Q: The target is a C-type lectin domain-containing protein from Mytilus galloprovincialis: MQCGEAGQVCSQHSASIIEIDSQAKQEFIVNVIKNDLISGIFIAGQYASGSWLRLDGTPLLYYNWDTRESNNLQPNNKGAFRKCIGMESNFEFYWHDYDISYRFGVICEQRD

The starting nanobody, numbered sequentially along its chain, is: EVQLVESGGGLVQPGGSLRLSCAASGRPLSDFPHGWYRQAPGKGRELVAGIGLSGDDKGYADSVKGRFTISRDNAKNTLYLQMNSLRPEDTAVYYCAFHEIKRFEFFLNIKPYWGQGTLVTVSS

Co-folded model of the target and the binder:
Amino acid sequence: MQCGEAGQVCSQHSASIIEIDSQAKQEFIVNVIKNDLISGIFIAGQYASGSWLRLDGTPLLYYNWDTRESNNLQPNNKGAFRKCIGMESNFEFYWHDYDISYRFGVICEQRD
Amino acid sequence: EVQLVESGGGLVQPGGSLRLSCAASGRPLSDFPHGWYRQAPGKGRELVAGIGLSGDDKGYADSVKGRFTISRDNAKNTLYLQMNSLRPEDTAVYYCAFHEIKRFEFFLNIKPYWGQGTLVTVSS
Repeated sequence: MQCGEAGQVCSQHSASIIEIDSQAKQEFIVNVIKNDLISGIFIAGQYASGSWLRLDGTPLLYYNWDTRESNNLQPNNKGAFRKCIGMESNFEFYWHDYDISYRFGVICEQRD
Repeated sequence: EVQLVESGGGLVQPGGSLRLSCAASGRPLSDFPHGWYRQAPGKGRELVAGIGLSGDDKGYADSVKGRFTISRDNAKNTLYLQMNSLRPEDTAVYYCAFHEIKRFEFFLNIKPYWGQGTLVTVSS
């Protein structure tokens, strides 16, 4: 699904798109998607006014951007439509920014 | 259906040790990913240590690496957290959690189950 659809889909199941706010949660979620043979997912993060925001509208404090290649540092902000955070097996699940038209898997998390 | 009961919390001096237990009933611990979370006063709940289905996939928060050890006894259906070299900043209510995973055609849904929590206070 596209990242813009994920919030509504998750809310229909009493959940929200997965928020990764720590290295421990990053590792936990990577193990979940590897066990399910999922190649990539979108995660919570909205780009607005020059910054990435959490679901509650506050700035992100944890990042896992792909910085392994000095000539392809993430986020690379190429194109006006790269507004989604995702991670995929091809990039060892380091974070990249993606075009809003891109389609990935989603994890919904119930807070209760 | 699934019930989680934590125990082993208490008051301990800095540098001390505690062992937390989480007895599970209703479902085997090996059915879903599970772990220990903590919540300090005025802060959000954070993952401290996690363990996967096989019991080999263990992860720890950076703040506890080398000091805390997660383990599981499948015969007793019990999850443990061995906490060594405790510090005042480890003061929190500790929760064990199960993460039930449901697979849908286009997404996964994670539903956490929580215990009641056990208070750990590290103070001189």

A: All structures and outcomes here are model predictions, so experiments might show something different.

Q: If we swap in D57G+I101V, does the binder hold onto the target any differently?

A: Not really; predicted binding is about the same, and neither mutation is kept. Position 57 in CDR2 only grazes target N31 with either residue. In CDR3, I101 rests against target V32, while the shorter valine just brushes V32 and D36. Framework L47 gains contact with target K25.

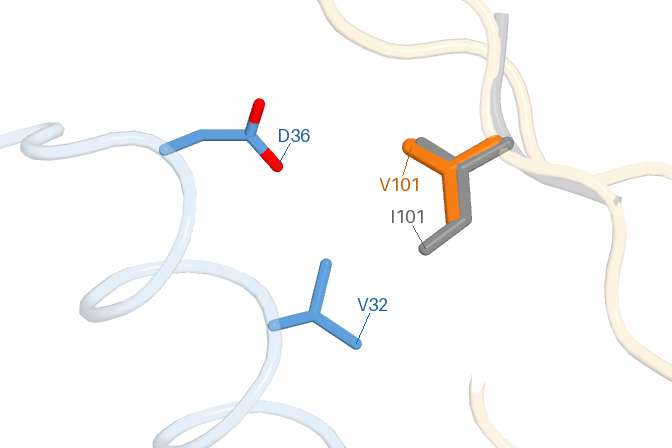
I101V beside target V32 and D36, with the old side chain gray, the new one orange and target residues blue. Throughout, dashed lines are the polar contacts of just the one model drawn; the description keeps to bonds found in a majority of the models.

Q: Does the binder attach better after L108V?

A: No, it is predicted to attach far less well, so leucine stays. Binder L108 in CDR3 nestles against target D36, I38 and I107, and its backbone hydrogen-bonds to target V106 and C108. The mutant cannot be placed reliably, perhaps because valine is too short to fill that space.

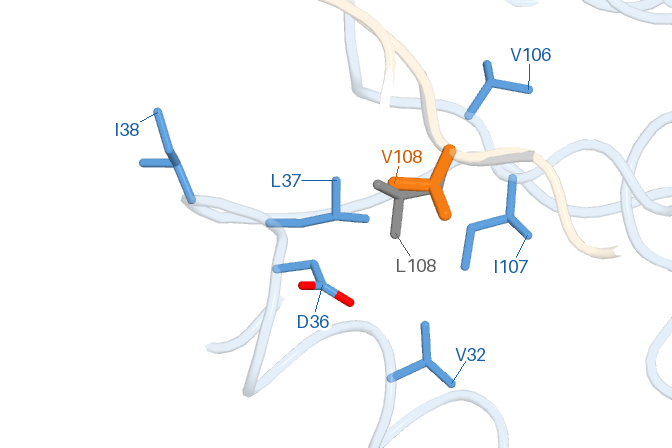
L108V among target residues including D36, I38, V106 and I107.

Q: Can I order I101V alone without losing binding?

A: Yes, predicted binding holds steady. Valine still lies against target V32, and binder R103 gains a hydrogen bond to the backbone of target D36. Isoleucine's extra carbon seems dispensable, but with no gain, the starting sequence remains the working design.

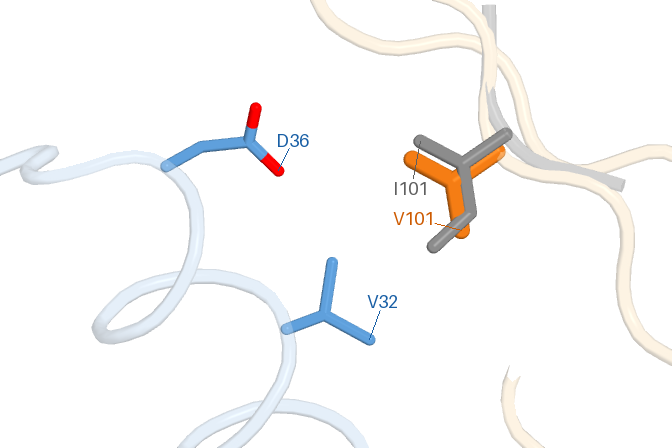
I101V with target V32 and D36.

Q: Does F106G change the binder's hold?

A: Yes, it is predicted to hold on better, and G106 enters the working design. The CDR3 phenylalanine only skims target M1, G105 and V106, whereas glycine forms a backbone hydrogen bond with target V106. Shedding a bulky, little-used ring may let the loop settle against that strand.

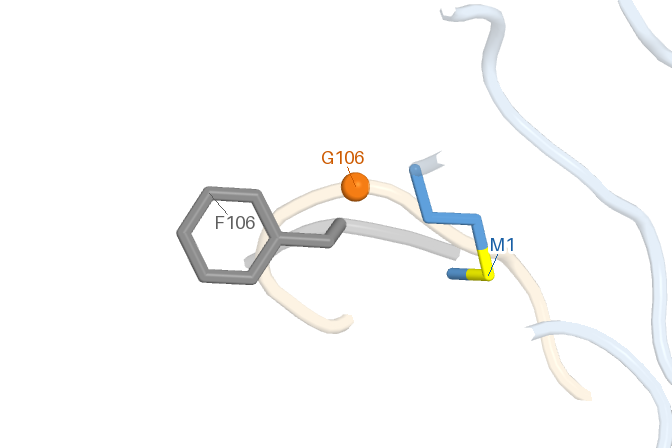
F106G near target M1.

Q: Is attachment better after P33S+I110T?

A: No, it is predicted to be far weaker, and both are dropped. Binder P33 in CDR1 sits against target F28, while I110 in CDR3 meets target I107 and pairs its backbone with target C108 and Q110. The mutant has no dependable placement. Both mutations make nonpolar contacts more polar, so either could be responsible.

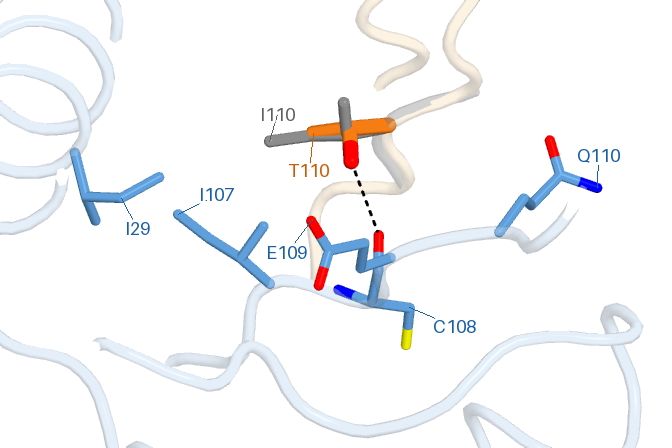
I110T near target I29, I107, C108, E109 and Q110.

Q: Can I order K102R without worrying about binding?

A: Yes, binding is expected to improve, and R102 is carried forward. Neither lysine nor arginine at this CDR3 position touches the target consistently, so the contacts do not explain the gain.

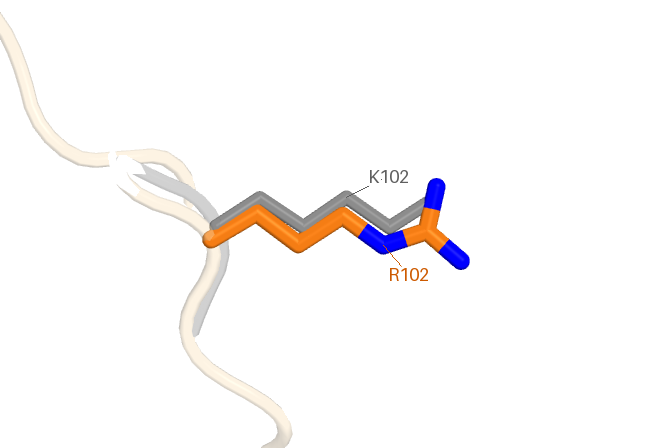
K102R, with no target residue close enough to draw.

Q: If we swap in F104N+G106K, is the hold any different?

A: Yes, the modelled hold is far weaker, so neither is kept. In CDR3, N104 loses the contact phenylalanine makes with target H13. Binder K106 loses the backbone bond to target V106 and merely grazes M1. The missing ring, renewed bulk at 106, or both could be the cause.

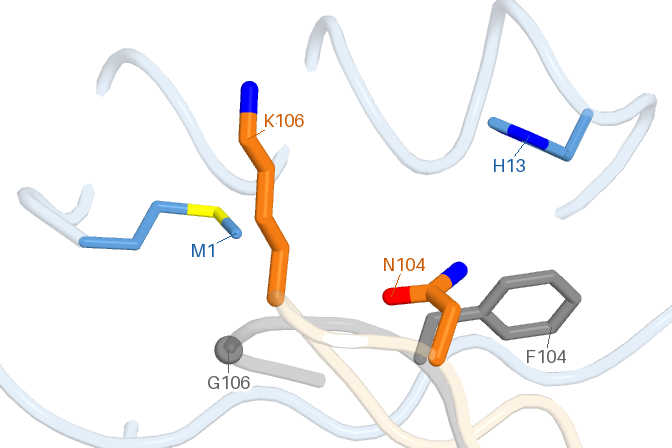
F104N+G106K with target M1 and H13.

Q: Does the binder attach better with L108V+I110V?

A: No, predicted attachment is far worse, and the pair is discarded. Both valines keep their backbone hydrogen bonds, but their packing against target D36, I38 and I107 is gone. This suggests that backbone pairing needs support from side chains long enough to reach the hydrophobic surface.

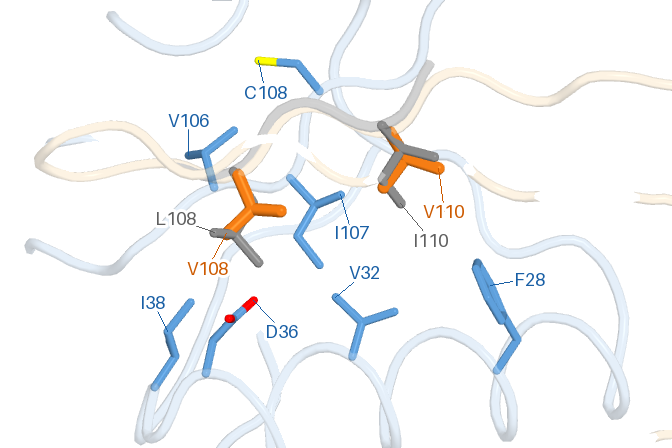
L108V+I110V among target residues including D36, I38, V106, I107 and C108.

Q: Can I order I110P+P112L without losing binding?

A: No, computed binding drops sharply, and the working design stands. Binder I110 pairs with the target strand, and P112, also in CDR3, leans on target Q110. No reliable arrangement emerges for the mutant. Proline lacks the backbone NH used in strand pairing, a plausible cause, though P112L may contribute.

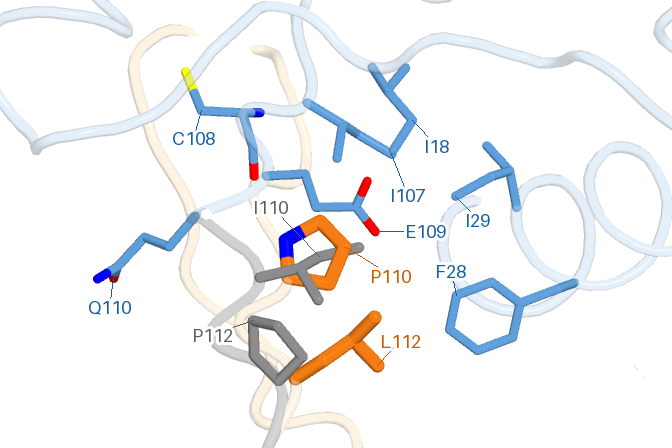
I110P+P112L laid onto the earlier design's pose, near target residues including I107, C108 and Q110.

Q: Does swapping in N109L alter the hold?

A: Yes, the binder is predicted to lose much of its hold, so asparagine stays. Binder N109 in CDR3 touches and hydrogen-bonds to target Q110. Leucine is similar in size but has no polar side-chain group, which may explain the loss, although the mutant's position on the target is uncertain.

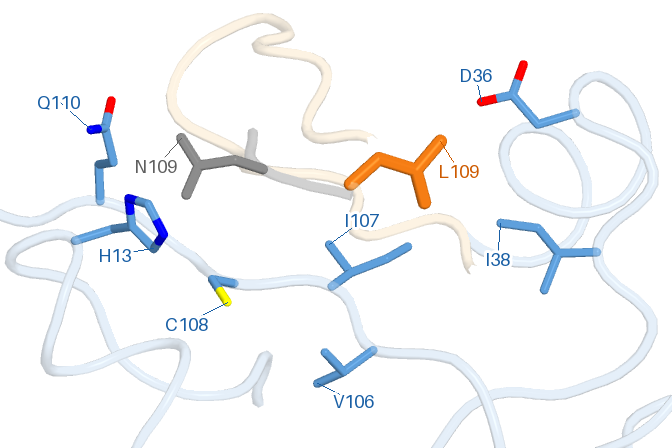
N109L near target residues including H13, C108 and Q110.

Q: After F107Y+P112K, does the binder attach better?

A: Yes, it is predicted to attach better, and both join the working design. In CDR3, Y107 keeps the ring's contacts with target M1, V9, H13, V106 and C108 and adds a hydrogen bond to H13. Binder K112 trades proline's contact with target Q110 for salt bridges to target E109 and D112.

Elsewhere, binder L47 reaches target F28 and binder N109 reaches target H13 and C108, while binder G106 loses its backbone bond. Both mutations add plausible polar interactions, so neither gets sole credit.

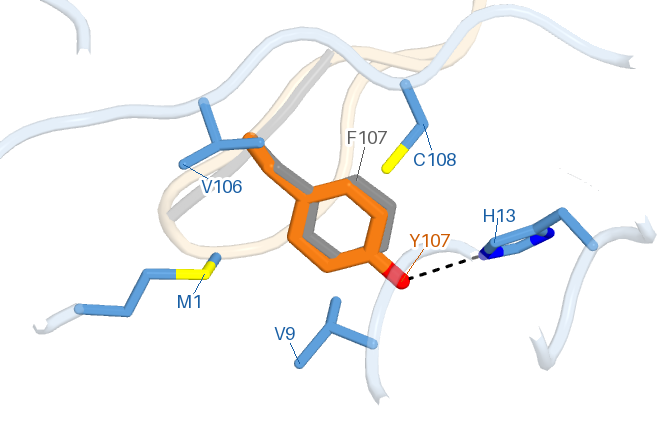
F107Y with target M1, V9, H13, V106 and C108.

Q: Is Y107E safe to order?

A: No, binding is expected to drop, so tyrosine stays. Glutamate still hydrogen-bonds to target H13 and touches V106 and C108, but gives up the ring's packing against M1, V9 and H13. Binder N109 also loses target H13 and C108, though binder G106 regains its backbone bond. A hydrogen bond apparently cannot replace the broad aromatic surface.

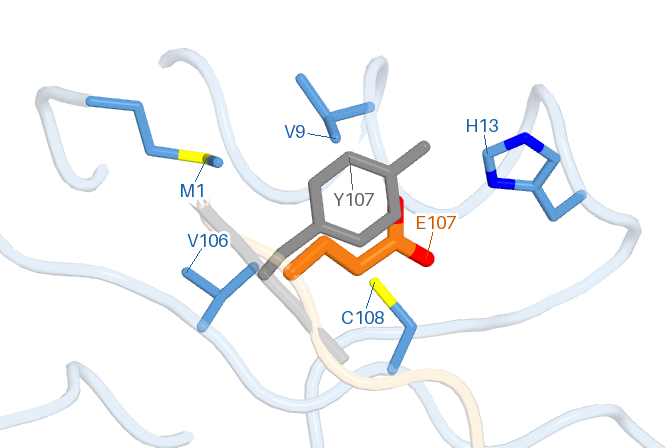
Y107E with target M1, V9, H13, V106 and C108.

Q: If we swap in L53Y+G59S, does the hold change?

A: Yes, the predicted hold improves, and both CDR2 mutations are kept. Binder Y53 lies against target N35, as leucine does. Binder S59 settles against target E27, which glycine hardly reaches, and the backbone bond from binder G106 to target V106 returns. Serine's added contact may help, but this mutant cannot separate the two mutations.

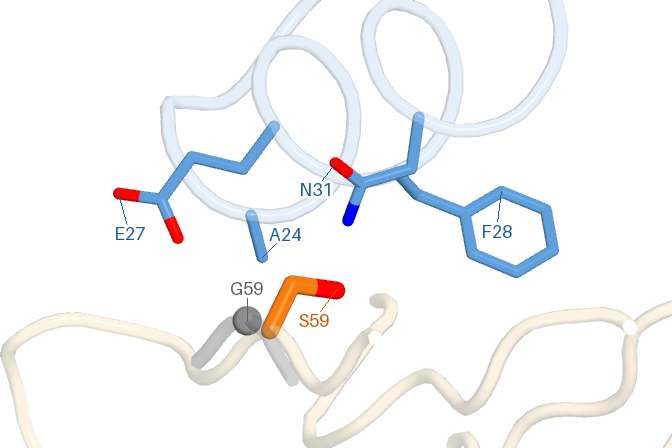
G59S beside target A24, E27, F28 and N31.

Q: Does I110E make the binder attach better?

A: No, it is predicted to attach less well, so isoleucine remains. Glutamate keeps the backbone pairing but loses contact with target I107 and brings negative charge near target E109. Binder K112 loses its salt bridge to target D112 and sits near the positive target K25. Binder G106 loses its backbone bond, and binder N109 its contact with target C108. Lost packing and charge repulsion probably both matter.

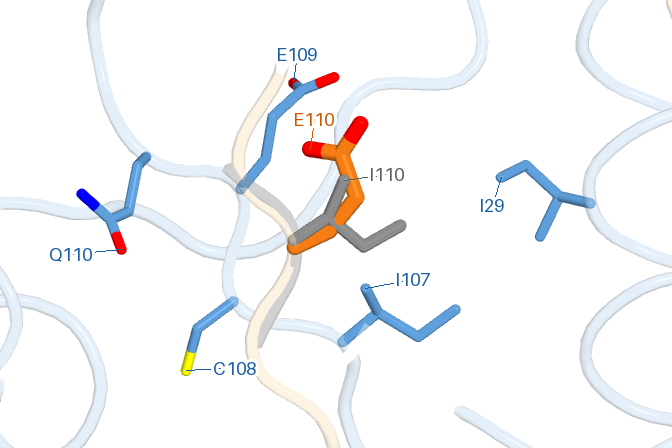
I110E near target I29, I107, C108, E109 and Q110.

Q: Can I order G106N without losing binding?

A: Yes, modelled binding holds steady, though the working design keeps glycine. Asparagine loses the backbone bond to target V106 and only brushes M1, G105 and V106. That bond therefore seems optional, and the earlier gain from F106G may owe more to removing the ring.

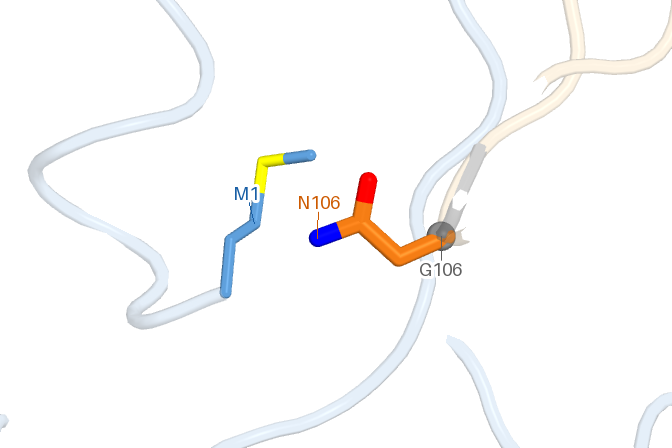
G106N near target M1.

Q: With R103S, does the binder hold on any differently?

A: Not really; the predicted hold is much the same, and arginine stays. Binder R103 in CDR3 forms a salt bridge with target D36, which serine scarcely touches. The bridge appears to add little, possibly because water competes for both charges.

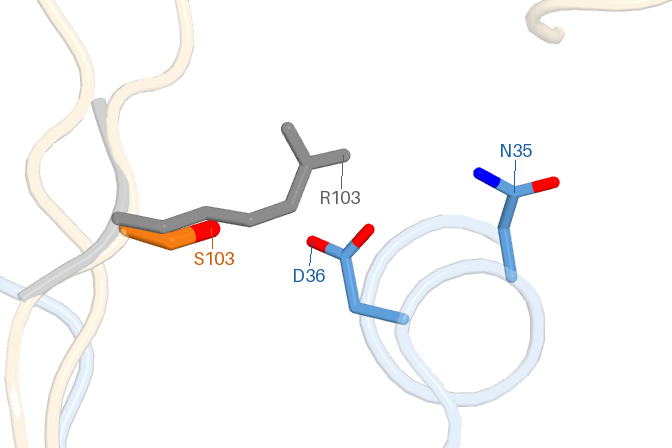
R103S beside target N35 and D36.

Q: Is attachment better after S59G?

A: No, it is predicted to be weaker, so serine is retained. Glycine only skims target A24 and E27. Framework K65 loses its salt bridge to target E27 and binder G106 its backbone bond, although binder D57 gains a hydrogen bond to target N31. Since binder Y53 is still present, this reversal indicates that serine itself contributes.

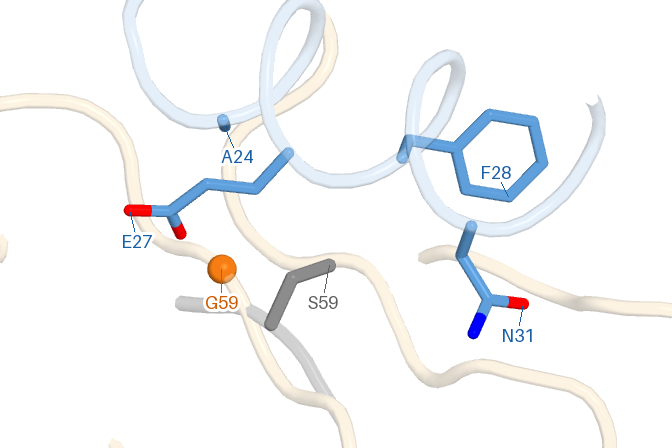
S59G beside target A24, E27, F28 and N31.

Q: Which design comes out best overall?

A: The one carrying L53Y+G59S+K102R+F106G+F107Y+P112K, which has a confidently modelled interface and is predicted to bind far better than the start: EVQLVESGGGLVQPGGSLRLSCAASGRPLSDFPHGWYRQAPGKGRELVAGIGYSGDDKSYADSVKGRFTISRDNAKNTLYLQMNSLRPEDTAVYYCAFHEIRRFEGYLNIKKYWGQGTLVTVSS

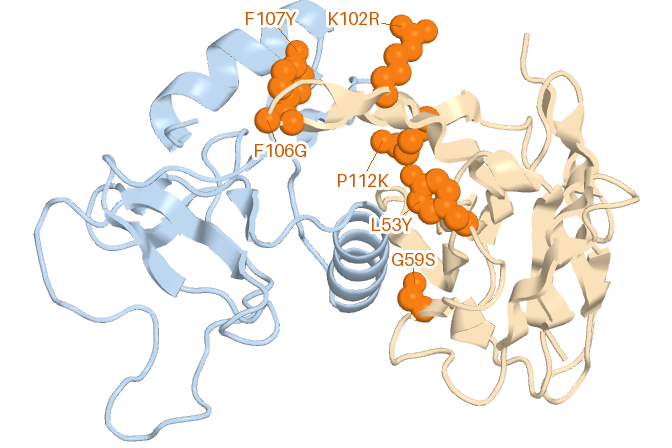
The whole final complex, with the target pale blue, the binder pale orange and side chains that differ from the start as orange spheres.

Q: What does this target want from a binder?

A: The predictions favor a CDR3 that pairs its backbone with the target strand from V106 to Q110. Binder L108 and I110 anchor that pairing with sizeable hydrophobic side chains against target I107, with polar N109 between them. They also favor an aromatic ring at binder 107 by target V9 and H13, and serine at binder 59 by target E27. Lysine at binder 112 suits the acidic target E109 and D112, though its benefit appears only together with F107Y. Arginine at binder 102 helps for no visible reason.

On the binder, the predictions argue against shortening 108, placing an acid at 107 or 110, putting leucine at 109, or keeping a bulky ring at 106. They leave room for valine at 101, serine at 103 and asparagine at 106.